# Nanobody design against a Coxiellaceae DUF721 domain-containing protein

Target sequence: MQTHDPKSIKQCFQSRSLRLIVQQVRKILAIEKCLNQILPTEIISHYRIVNISQKTLILQLENSALATRVYYLIPHLLEQFTKQKLIGIQKVQCKVCPDFHRVKI

Starting nanobody, numbered sequentially along the chain: QVQLVESGGGLVQAGGSLRLSCAASGFTLSGLSVYWYRQAPGKEREWVAAITGSGDLREYADSVKGRFTISRDNAKNTVYLQMNSLKPEDTAVYYCYVFYGGDYWGQGTQVTVSA

Modelled complex:
């Protein structure tokens, strides 16, 4: 059965269009699925997509060690993004954000 | 052993509510996209709801929007689907799904909504 292509809603303070919100959350879900197929399992769930704009994917990692590991995987990520025809991502940036794993609920 | 286990299904009258649970063992759901699907007898499995790994953004199929709410409790390693204002057409087996080094589906939980 089909297990992909879920509807989505993006997290965006500045977006007002429902179509734009839906398109961005769908993008986030597709990129997460692609990243989770490529990244080592010990990195999965330790990154967060912060932004997808101007063909640049911005990832936050919880520490500098993880960010360095992902940085050296960027050429492979870009190759796989092209191979899978998911999105027009041309650049990946890694940033460290030590507190993004904190439970806010 | 890596697995997902759904629970909380049952028989309920139209207009009623149920809360489904998807508990993970052998891996952590925190930071992963989690999906709910359902399959009615004789029909194809259809997507119902999703919660993103990045920022816990939520999306729903049009047929359930406003009635169903997906949520995550990382302390319990569990994702929920709160189903309100249930209709007979919501009758189906409900599955949770994640991708984590491979496709993982739960065994499903039956929801039956009587008129």
């Amino acid at each position: 059965m089909q297990t992909h292509d879920p509807k989505s809603i993006k997290q965006c303070f500045q977006s007002r269009s429902l179509r734009l919100i839906v398109q961005q959350v769908r993008k986030i879900l597709a990129i997460e699925k692609c990243l989770n197929q490529i990244l080592p399992t010990e990195i999965i769930s330790h990154y967060r997509i912060v932004n997808i704009s101007q063909k640049t994917l911005i990832l936050q990692l919880e520490n500098s060690a993880l960010a360095t590991r992902v940085y050296y995987l960027i050429p492979h990520l870009l190759e796989q993004f092209t191979k899978q025809k998911l999105i027009g991502i041309q650049k990946v940036q890694c940033k460290v954000c030590p507190d993004f794993h904190r439970v806010k609920i | 052993q890596v697995q997902l286990v759904e629970s909380g299904g049952g028989l309920v009258q139209a207009g009623g509510s149920l809360r489904l649970s998807c508990a993970a063992s052998g891996f952590t759901l925190s930071g992963l996209s989690v999906y709910w699907y359902r399959q009615a007898p004789g029909k194809e499995r259809e997507w119902v709801a999703a919660i993103t790994g990045s920022g816990d953004l939520r999306e729903y199929a049009d047929s359930v929007k406003g009635r169903f709410t997906i949520s995550r409790d990382n302390a319990k390693n569990t994702v929920y689907l709160q189903m309100n204002s249930l209709k007979p057409e919501d009758t189906a087996v409900y599955y949770c799904y994640v991708f984590y080094g491979g496709d993982y589906w739960g065994q499903g939980t039956q929801v039956t909504v009587s008129a």

The structures and binding outcomes described here all come from computational prediction, and none was measured.

## G31Q

G31Q, in CDR1, was predicted to be harmful. Gly31 had only grazed the target's Ser45, and with glutamine there the candidate could not be placed reliably, so no contacts were available to explain the result. The starting nanobody remained the working design.

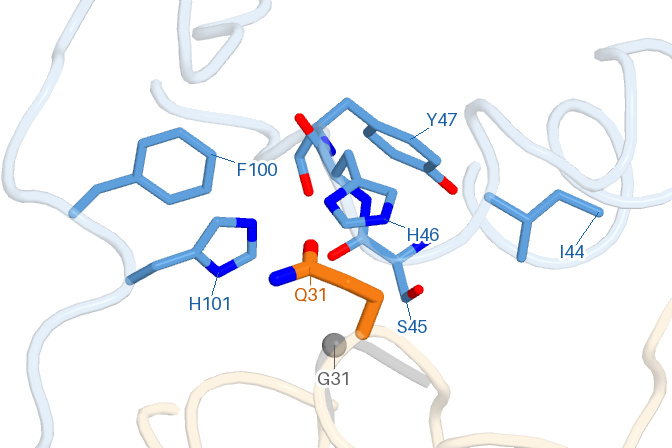
G31Q laid onto the earlier pose near target Ile44, Ser45 and His46, with the old side chain gray, the new one orange and target residues blue. Only one of the repeated predictions is pictured each time, with dashes for its possible hydrogen bonds; the description keeps to bonds found in a majority of the models.

## L57I and E59F

The candidate carrying L57I and E59F, both in CDR2, was predicted to bind more weakly. Leu57 had rested against the target's Val25, while Glu59 had brushed its Val22. The candidate's pose was too uncertain to interpret, and neither change could be blamed individually. Both were dropped.

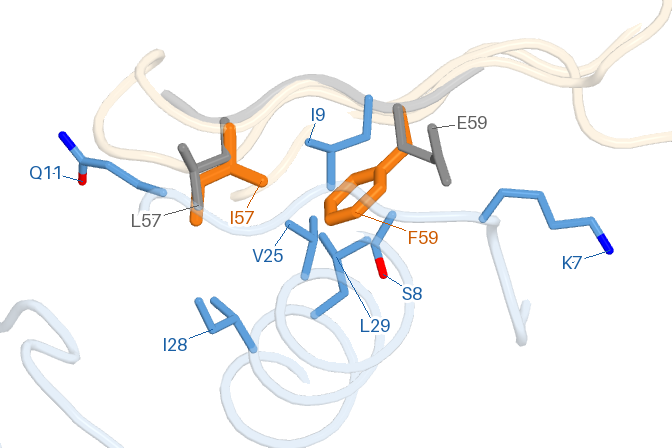
L57I and E59F laid onto the earlier pose, with target Val25, Ile28 and Leu29.

## S30E and G55D

Combining S30E in CDR1 with G55D in CDR2 had a positive predicted effect. Gly55 had made no stable contact, whereas Asp55 formed a salt bridge with the target's Arg48. Glu30, like the serine before it, lightly touched target Ser45, and it also reached His101, Arg102 and Lys104. The pose shifted, and the nanobody's Tyr35 gained a hydrogen bond to the backbone of target Leu29.

Added negative charge plausibly suited these basic residues, although the two contributions could not be separated. This candidate became the working design.

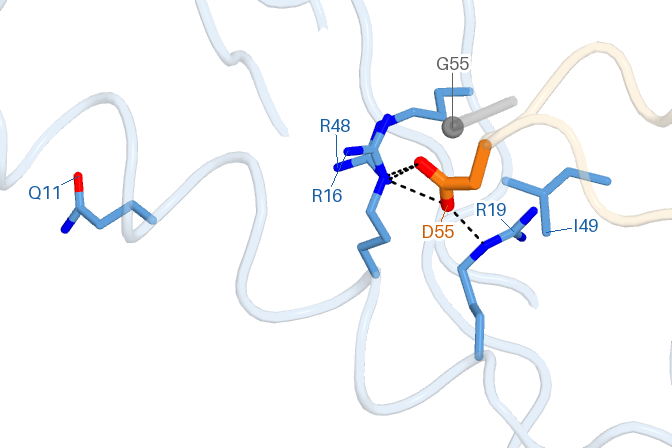
G55D with target Arg48, Ile49, Arg16 and Arg19.

## D55F

With D55F, the nanobody was predicted to bind much more tightly. The salt bridge disappeared, as did the hydrogen bond from the nanobody's Tyr35, but Phe55 nestled against the target's Phe13, Leu18, Arg48 and Val50. Covering this largely nonpolar patch was probably worth more than the charge pair, since exposed salt bridges compete with water and an arginine side chain can also support an aromatic ring. The change was kept.

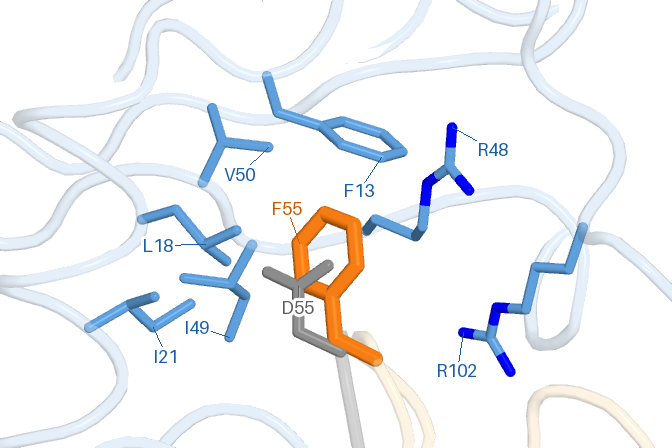
D55F among target Phe13, Leu18, Arg48 and Val50.

## G31R

G31R was predicted to be harmless, though no improvement. Where glycine had skimmed the target's Ile44, Ser45 and Arg102, Arg31 lay against target Ser45 and Phe100 and hydrogen-bonded to the Ser45 backbone. It also brought a positive charge close to target Arg48, which may have offset those gains. The position evidently had room for a long side chain, but the working design kept Gly31.

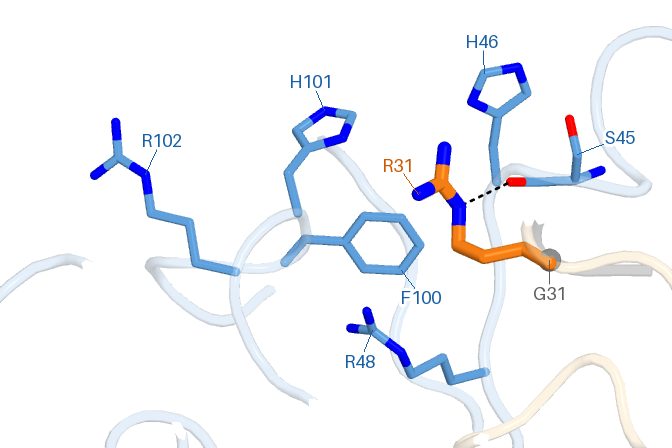
G31R with target Ser45, Arg48 and Phe100.

## S54D

The predicted effect of S54D, in CDR2, was strongly negative. Ser54 had hydrogen-bonded to the target's Glu32 through both backbone and side chain, bonded to the backbone of target Ile49, and fitted against Arg48 and Ile49. No dependable pose emerged with aspartate. A likely reason was that a carboxylate cannot donate hydrogen bonds as a hydroxyl does, and would also repel Glu32. The change was discarded.

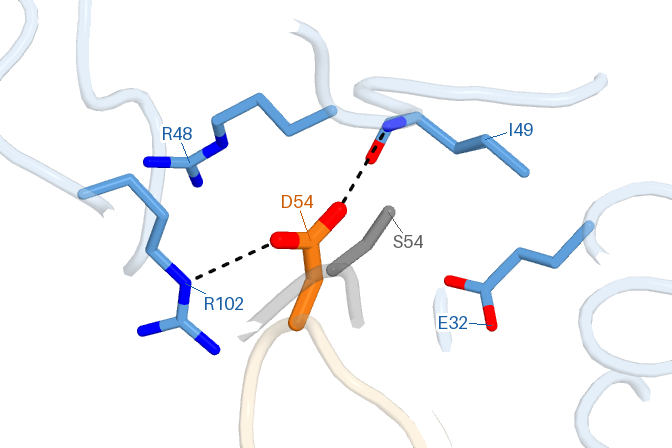
S54D with target Glu32, Arg48 and Ile49.

## F99V

F99V, in CDR3, was predicted to be helpful. Val99 retained the phenylalanine's contacts with the target's Asn36 and Gln37 and added Lys33. Elsewhere on the nanobody, Tyr35 regained its bond to the target's Leu29 backbone, Tyr97 settled against target Lys33 and Tyr100 against target Ile44, while Ser33 lost a hydrogen bond to target Glu32. Removing the ring may have let the loop sit better on this helix. Val99 joined the working design.

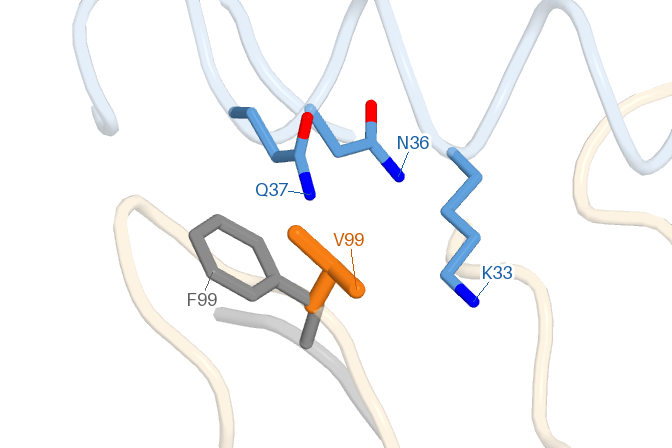
F99V with target Lys33, Asn36 and Gln37.

## R58G

R58G, in CDR2, left predicted binding about the same. Arginine and glycine alike only brushed the target's Val25, suggesting that the side chain contributed little. The nanobody's Ser33 gained contact with target Glu32, and its Phe55 lost contact with target Phe13 and Arg48. The working design was unchanged.

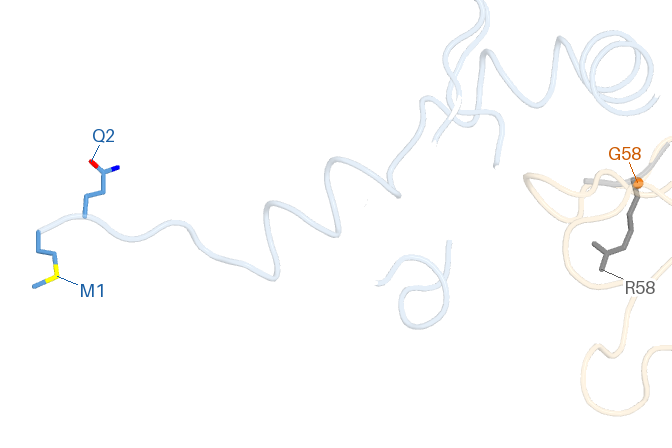
R58G with target Met1 and Gln2.

## Y100T

For Y100T, in CDR3, the predicted effect was neutral. Tyr100 had leaned on the target's Thr41 and Ile44, whereas the smaller threonine made only glancing contact with Asn36 and Ile44. The ring's packing therefore seemed dispensable, but with nothing gained, tyrosine stayed.

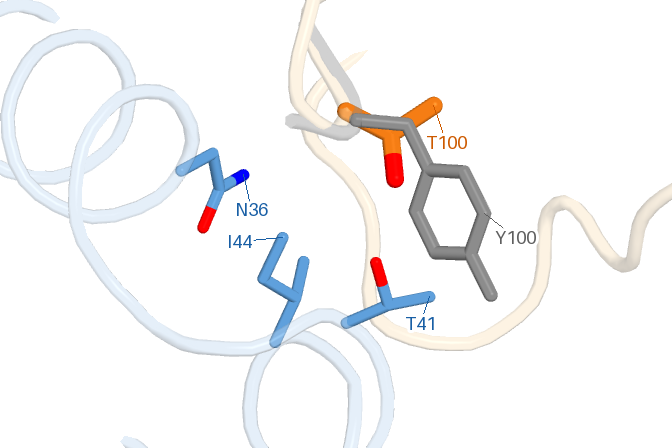
Y100T with target Asn36, Thr41 and Ile44.

## R58M

R58M was predicted to be harmless but was not adopted. Methionine, long and uncharged, made the same faint contact with the target's Val25 as arginine, and the nanobody's Phe55 lost touch with target Phe13. The charge at position 58 appeared unimportant.

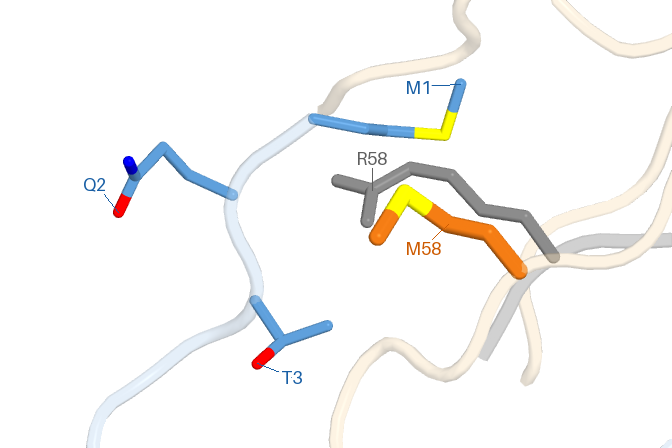
R58M with target Met1, Gln2 and Thr3.

## F55L and Y97D

Together, F55L and the CDR3 change Y97D were predicted to weaken binding. In the working design, Phe55 spanned the target's Phe13, Leu18, Arg48, Val50 and Ile105, but leucine reached only Phe13 and Ile21. Tyr97 had lain against target Lys33, which Asp97 scarcely met, forming no salt bridge despite its opposite charge. The nanobody's Ser33 did gain contact with target Glu32. Lost packing at either changed position could have caused the decline, and neither change was kept.

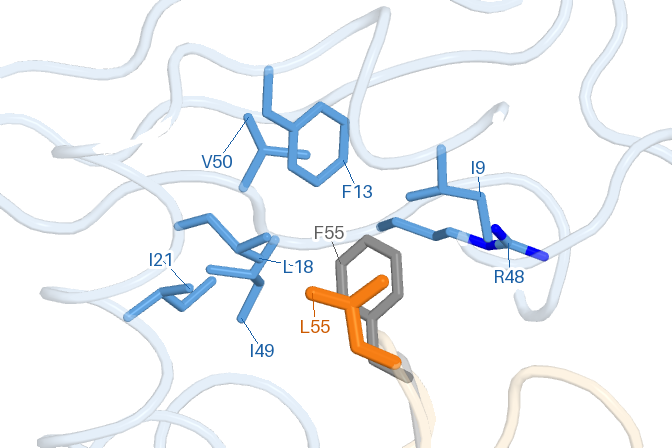
F55L with target Phe13, Leu18, Ile21, Arg48 and Val50.

## T52S and S54D

Pairing T52S with S54D in CDR2 gave a candidate predicted to bind far more weakly. Thr52 had fitted against the target's Ile28 and Leu29, while serine, a methyl group smaller, only grazed Leu29 and Glu32. Asp54 formed a salt bridge with target Arg48 but lost all of Ser54's hydrogen bonds. The nanobody's Phe55 traded target Phe13 and Val50 for Val103, and its Ser33 bonded to target Glu32.

Because S54D alone had already been very harmful in prediction, the cost of T52S remained unknown. The pair was rejected.

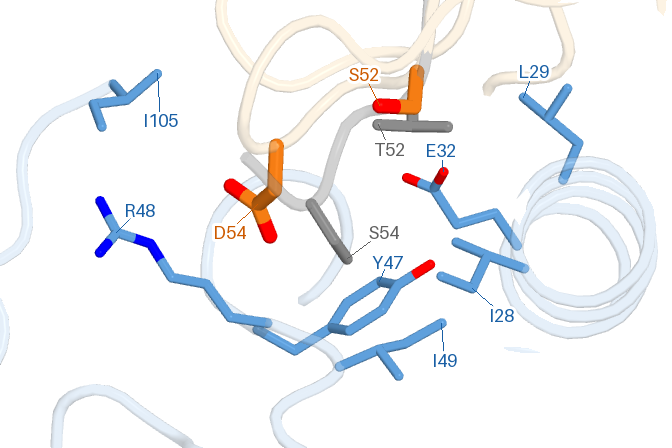
T52S and S54D with target Ile28, Leu29, Glu32, Arg48 and Ile49.

## S33P and Y100I

S33P in CDR1, combined with Y100I, made no appreciable predicted difference. Pro33 pressed against the target's Glu32, which serine had only brushed, and the nanobody's Tyr97 gained a hydrogen bond to target Lys33. Ile100 replaced the tyrosine's packing on target Thr41 and Ile44 with light contact. The hydroxyl at position 33 seemed unnecessary, and the working design stayed as it was.

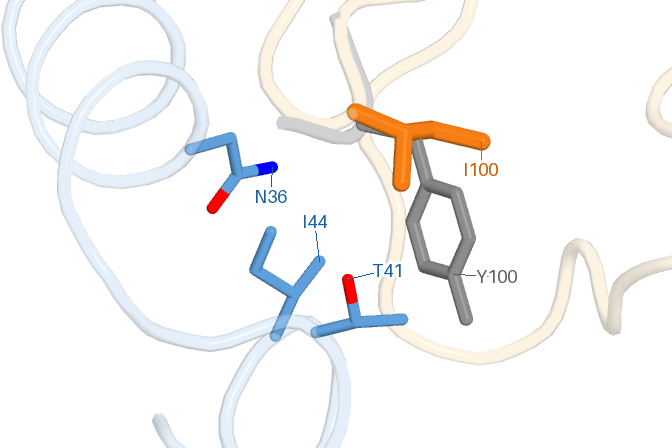
Y100I with target Asn36, Thr41 and Ile44.

## S54V

S54V was predicted to be very harmful. Valine preserved the backbone hydrogen bond to the target's Glu32 and the contact with Arg48, but had no hydroxyl to bond with Glu32 or the Ile49 backbone. The nanobody's Leu32 and Phe55 also lost target Ile44 and Val50, respectively, although its Ser33 bonded to target Glu32. Since an uncharged replacement also fared badly, the small hydrogen-bond donor itself probably mattered. Ser54 was retained.

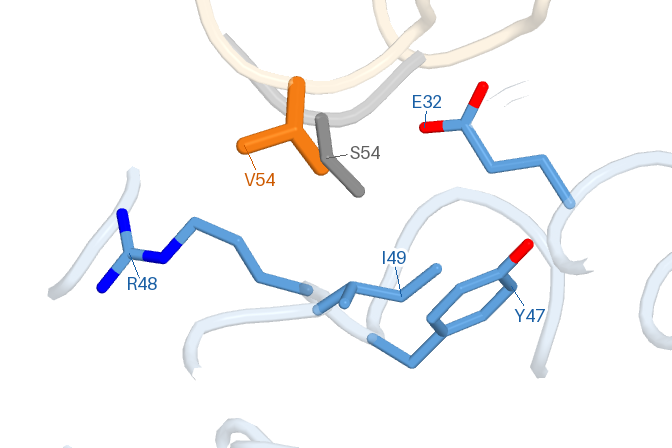
S54V with target Glu32, Tyr47, Arg48 and Ile49.

## Y100I

On its own, Y100I had a neutral predicted effect. Isoleucine merely skimmed the target's Asn36, Thr41 and Ile44, giving up the tyrosine's closer fit on the latter two. As with threonine, this suggested a tolerant position, and the change was not carried forward.

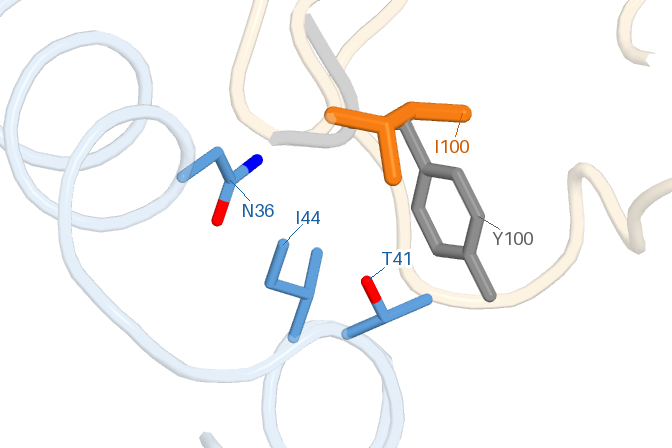
Y100I alone, beside target Asn36, Thr41 and Ile44.

## V99K

The V99K candidate was predicted to bind about as tightly as the working design. Lysine covered the same target residues as valine, Lys33, Asn36 and Gln37, presumably using its hydrocarbon stem, and the nanobody's Tyr35 added contact with target Lys33. The extra charge carried no evident penalty or benefit, so Val99 stayed.

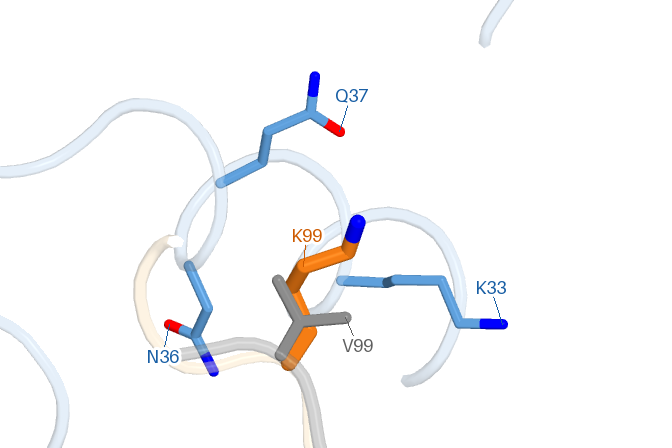
V99K with target Lys33, Asn36 and Gln37.

## V99I

V99I was predicted to be neither helpful nor harmful. Isoleucine kept valine's contacts with the target's Lys33, Asn36 and Gln37, while the nanobody's Leu32 and Tyr97 lost target Ile44 and Lys33, respectively. The additional carbon brought no new partner, and the change was set aside.

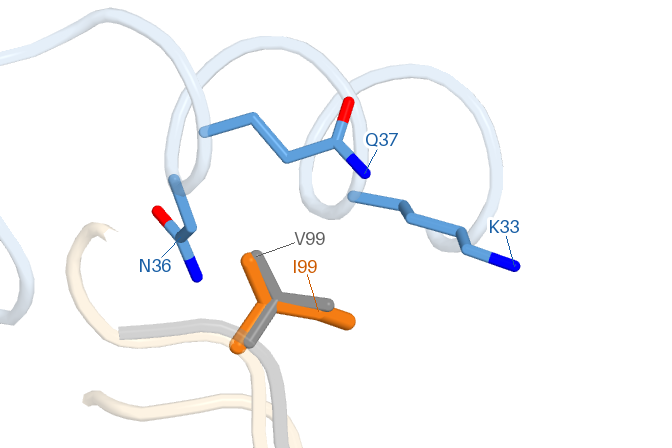
V99I with target Lys33, Asn36 and Gln37.

## R58A

With R58A, predicted binding was essentially unchanged. Alanine grazed the target's Val25 just as arginine had, again suggesting that this side chain did little at the interface. Arg58 remained.

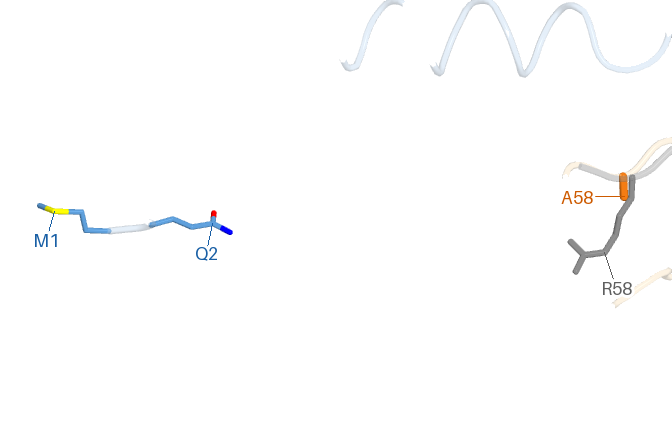
R58A with target Met1 and Gln2.

## The best design

The best design was the F99V candidate, which differed from the start by S30E, G55F (by way of aspartate) and F99V. It had a confidently modelled interface and was predicted to bind far more tightly than the starting nanobody.

Final sequence: QVQLVESGGGLVQAGGSLRLSCAASGFTLEGLSVYWYRQAPGKEREWVAAITGSFDLREYADSVKGRFTISRDNAKNTVYLQMNSLKPEDTAVYYCYVVYGGDYWGQGTQVTVSA

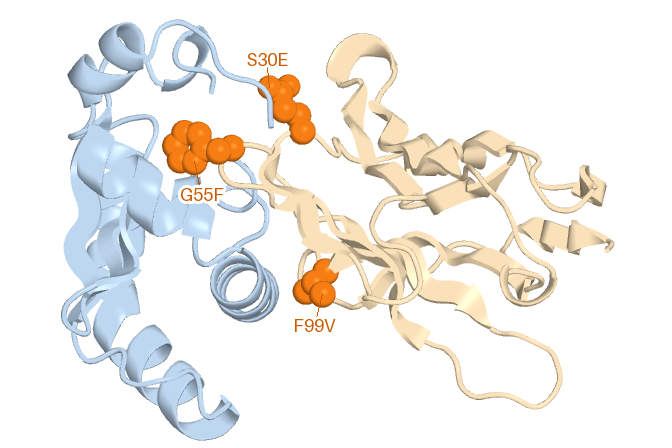
The final complex, with the target pale blue, the nanobody pale orange and the side chains that differ from the start as orange spheres.

## What the predictions favored

The predictions favored a binder anchored through CDR2. Position 54 called for serine, hydrogen-bonding to the target's Glu32 and Ile49 backbone. Position 55 did best with phenylalanine, spread over target Phe13, Leu18, Arg48, Val50 and Ile105.

Along the target's helical stretch from Ile21 to Leu29, the nanobody's Tyr35, Ala50, Thr52 and Leu57 supplied packing, and its Glu59 formed a salt bridge with target Arg26, though none was tested alone. In CDR3, valine at position 99 was preferred to phenylalanine against target Lys33, Asn36 and Gln37, with isoleucine and lysine about as good. Nanobody positions 58 and 100 tolerated every replacement tried, and Glu30 was never shown to help independently.

The predictions argued most strongly against aspartate or valine at nanobody position 54, even when aspartate found a salt bridge. They also disfavored G31Q and the pairs L57I with E59F and F55L with Y97D. Near the target's Arg48, they favored keeping the serine's hydrogen bonds and the phenylalanine's broad packing over pairing charges.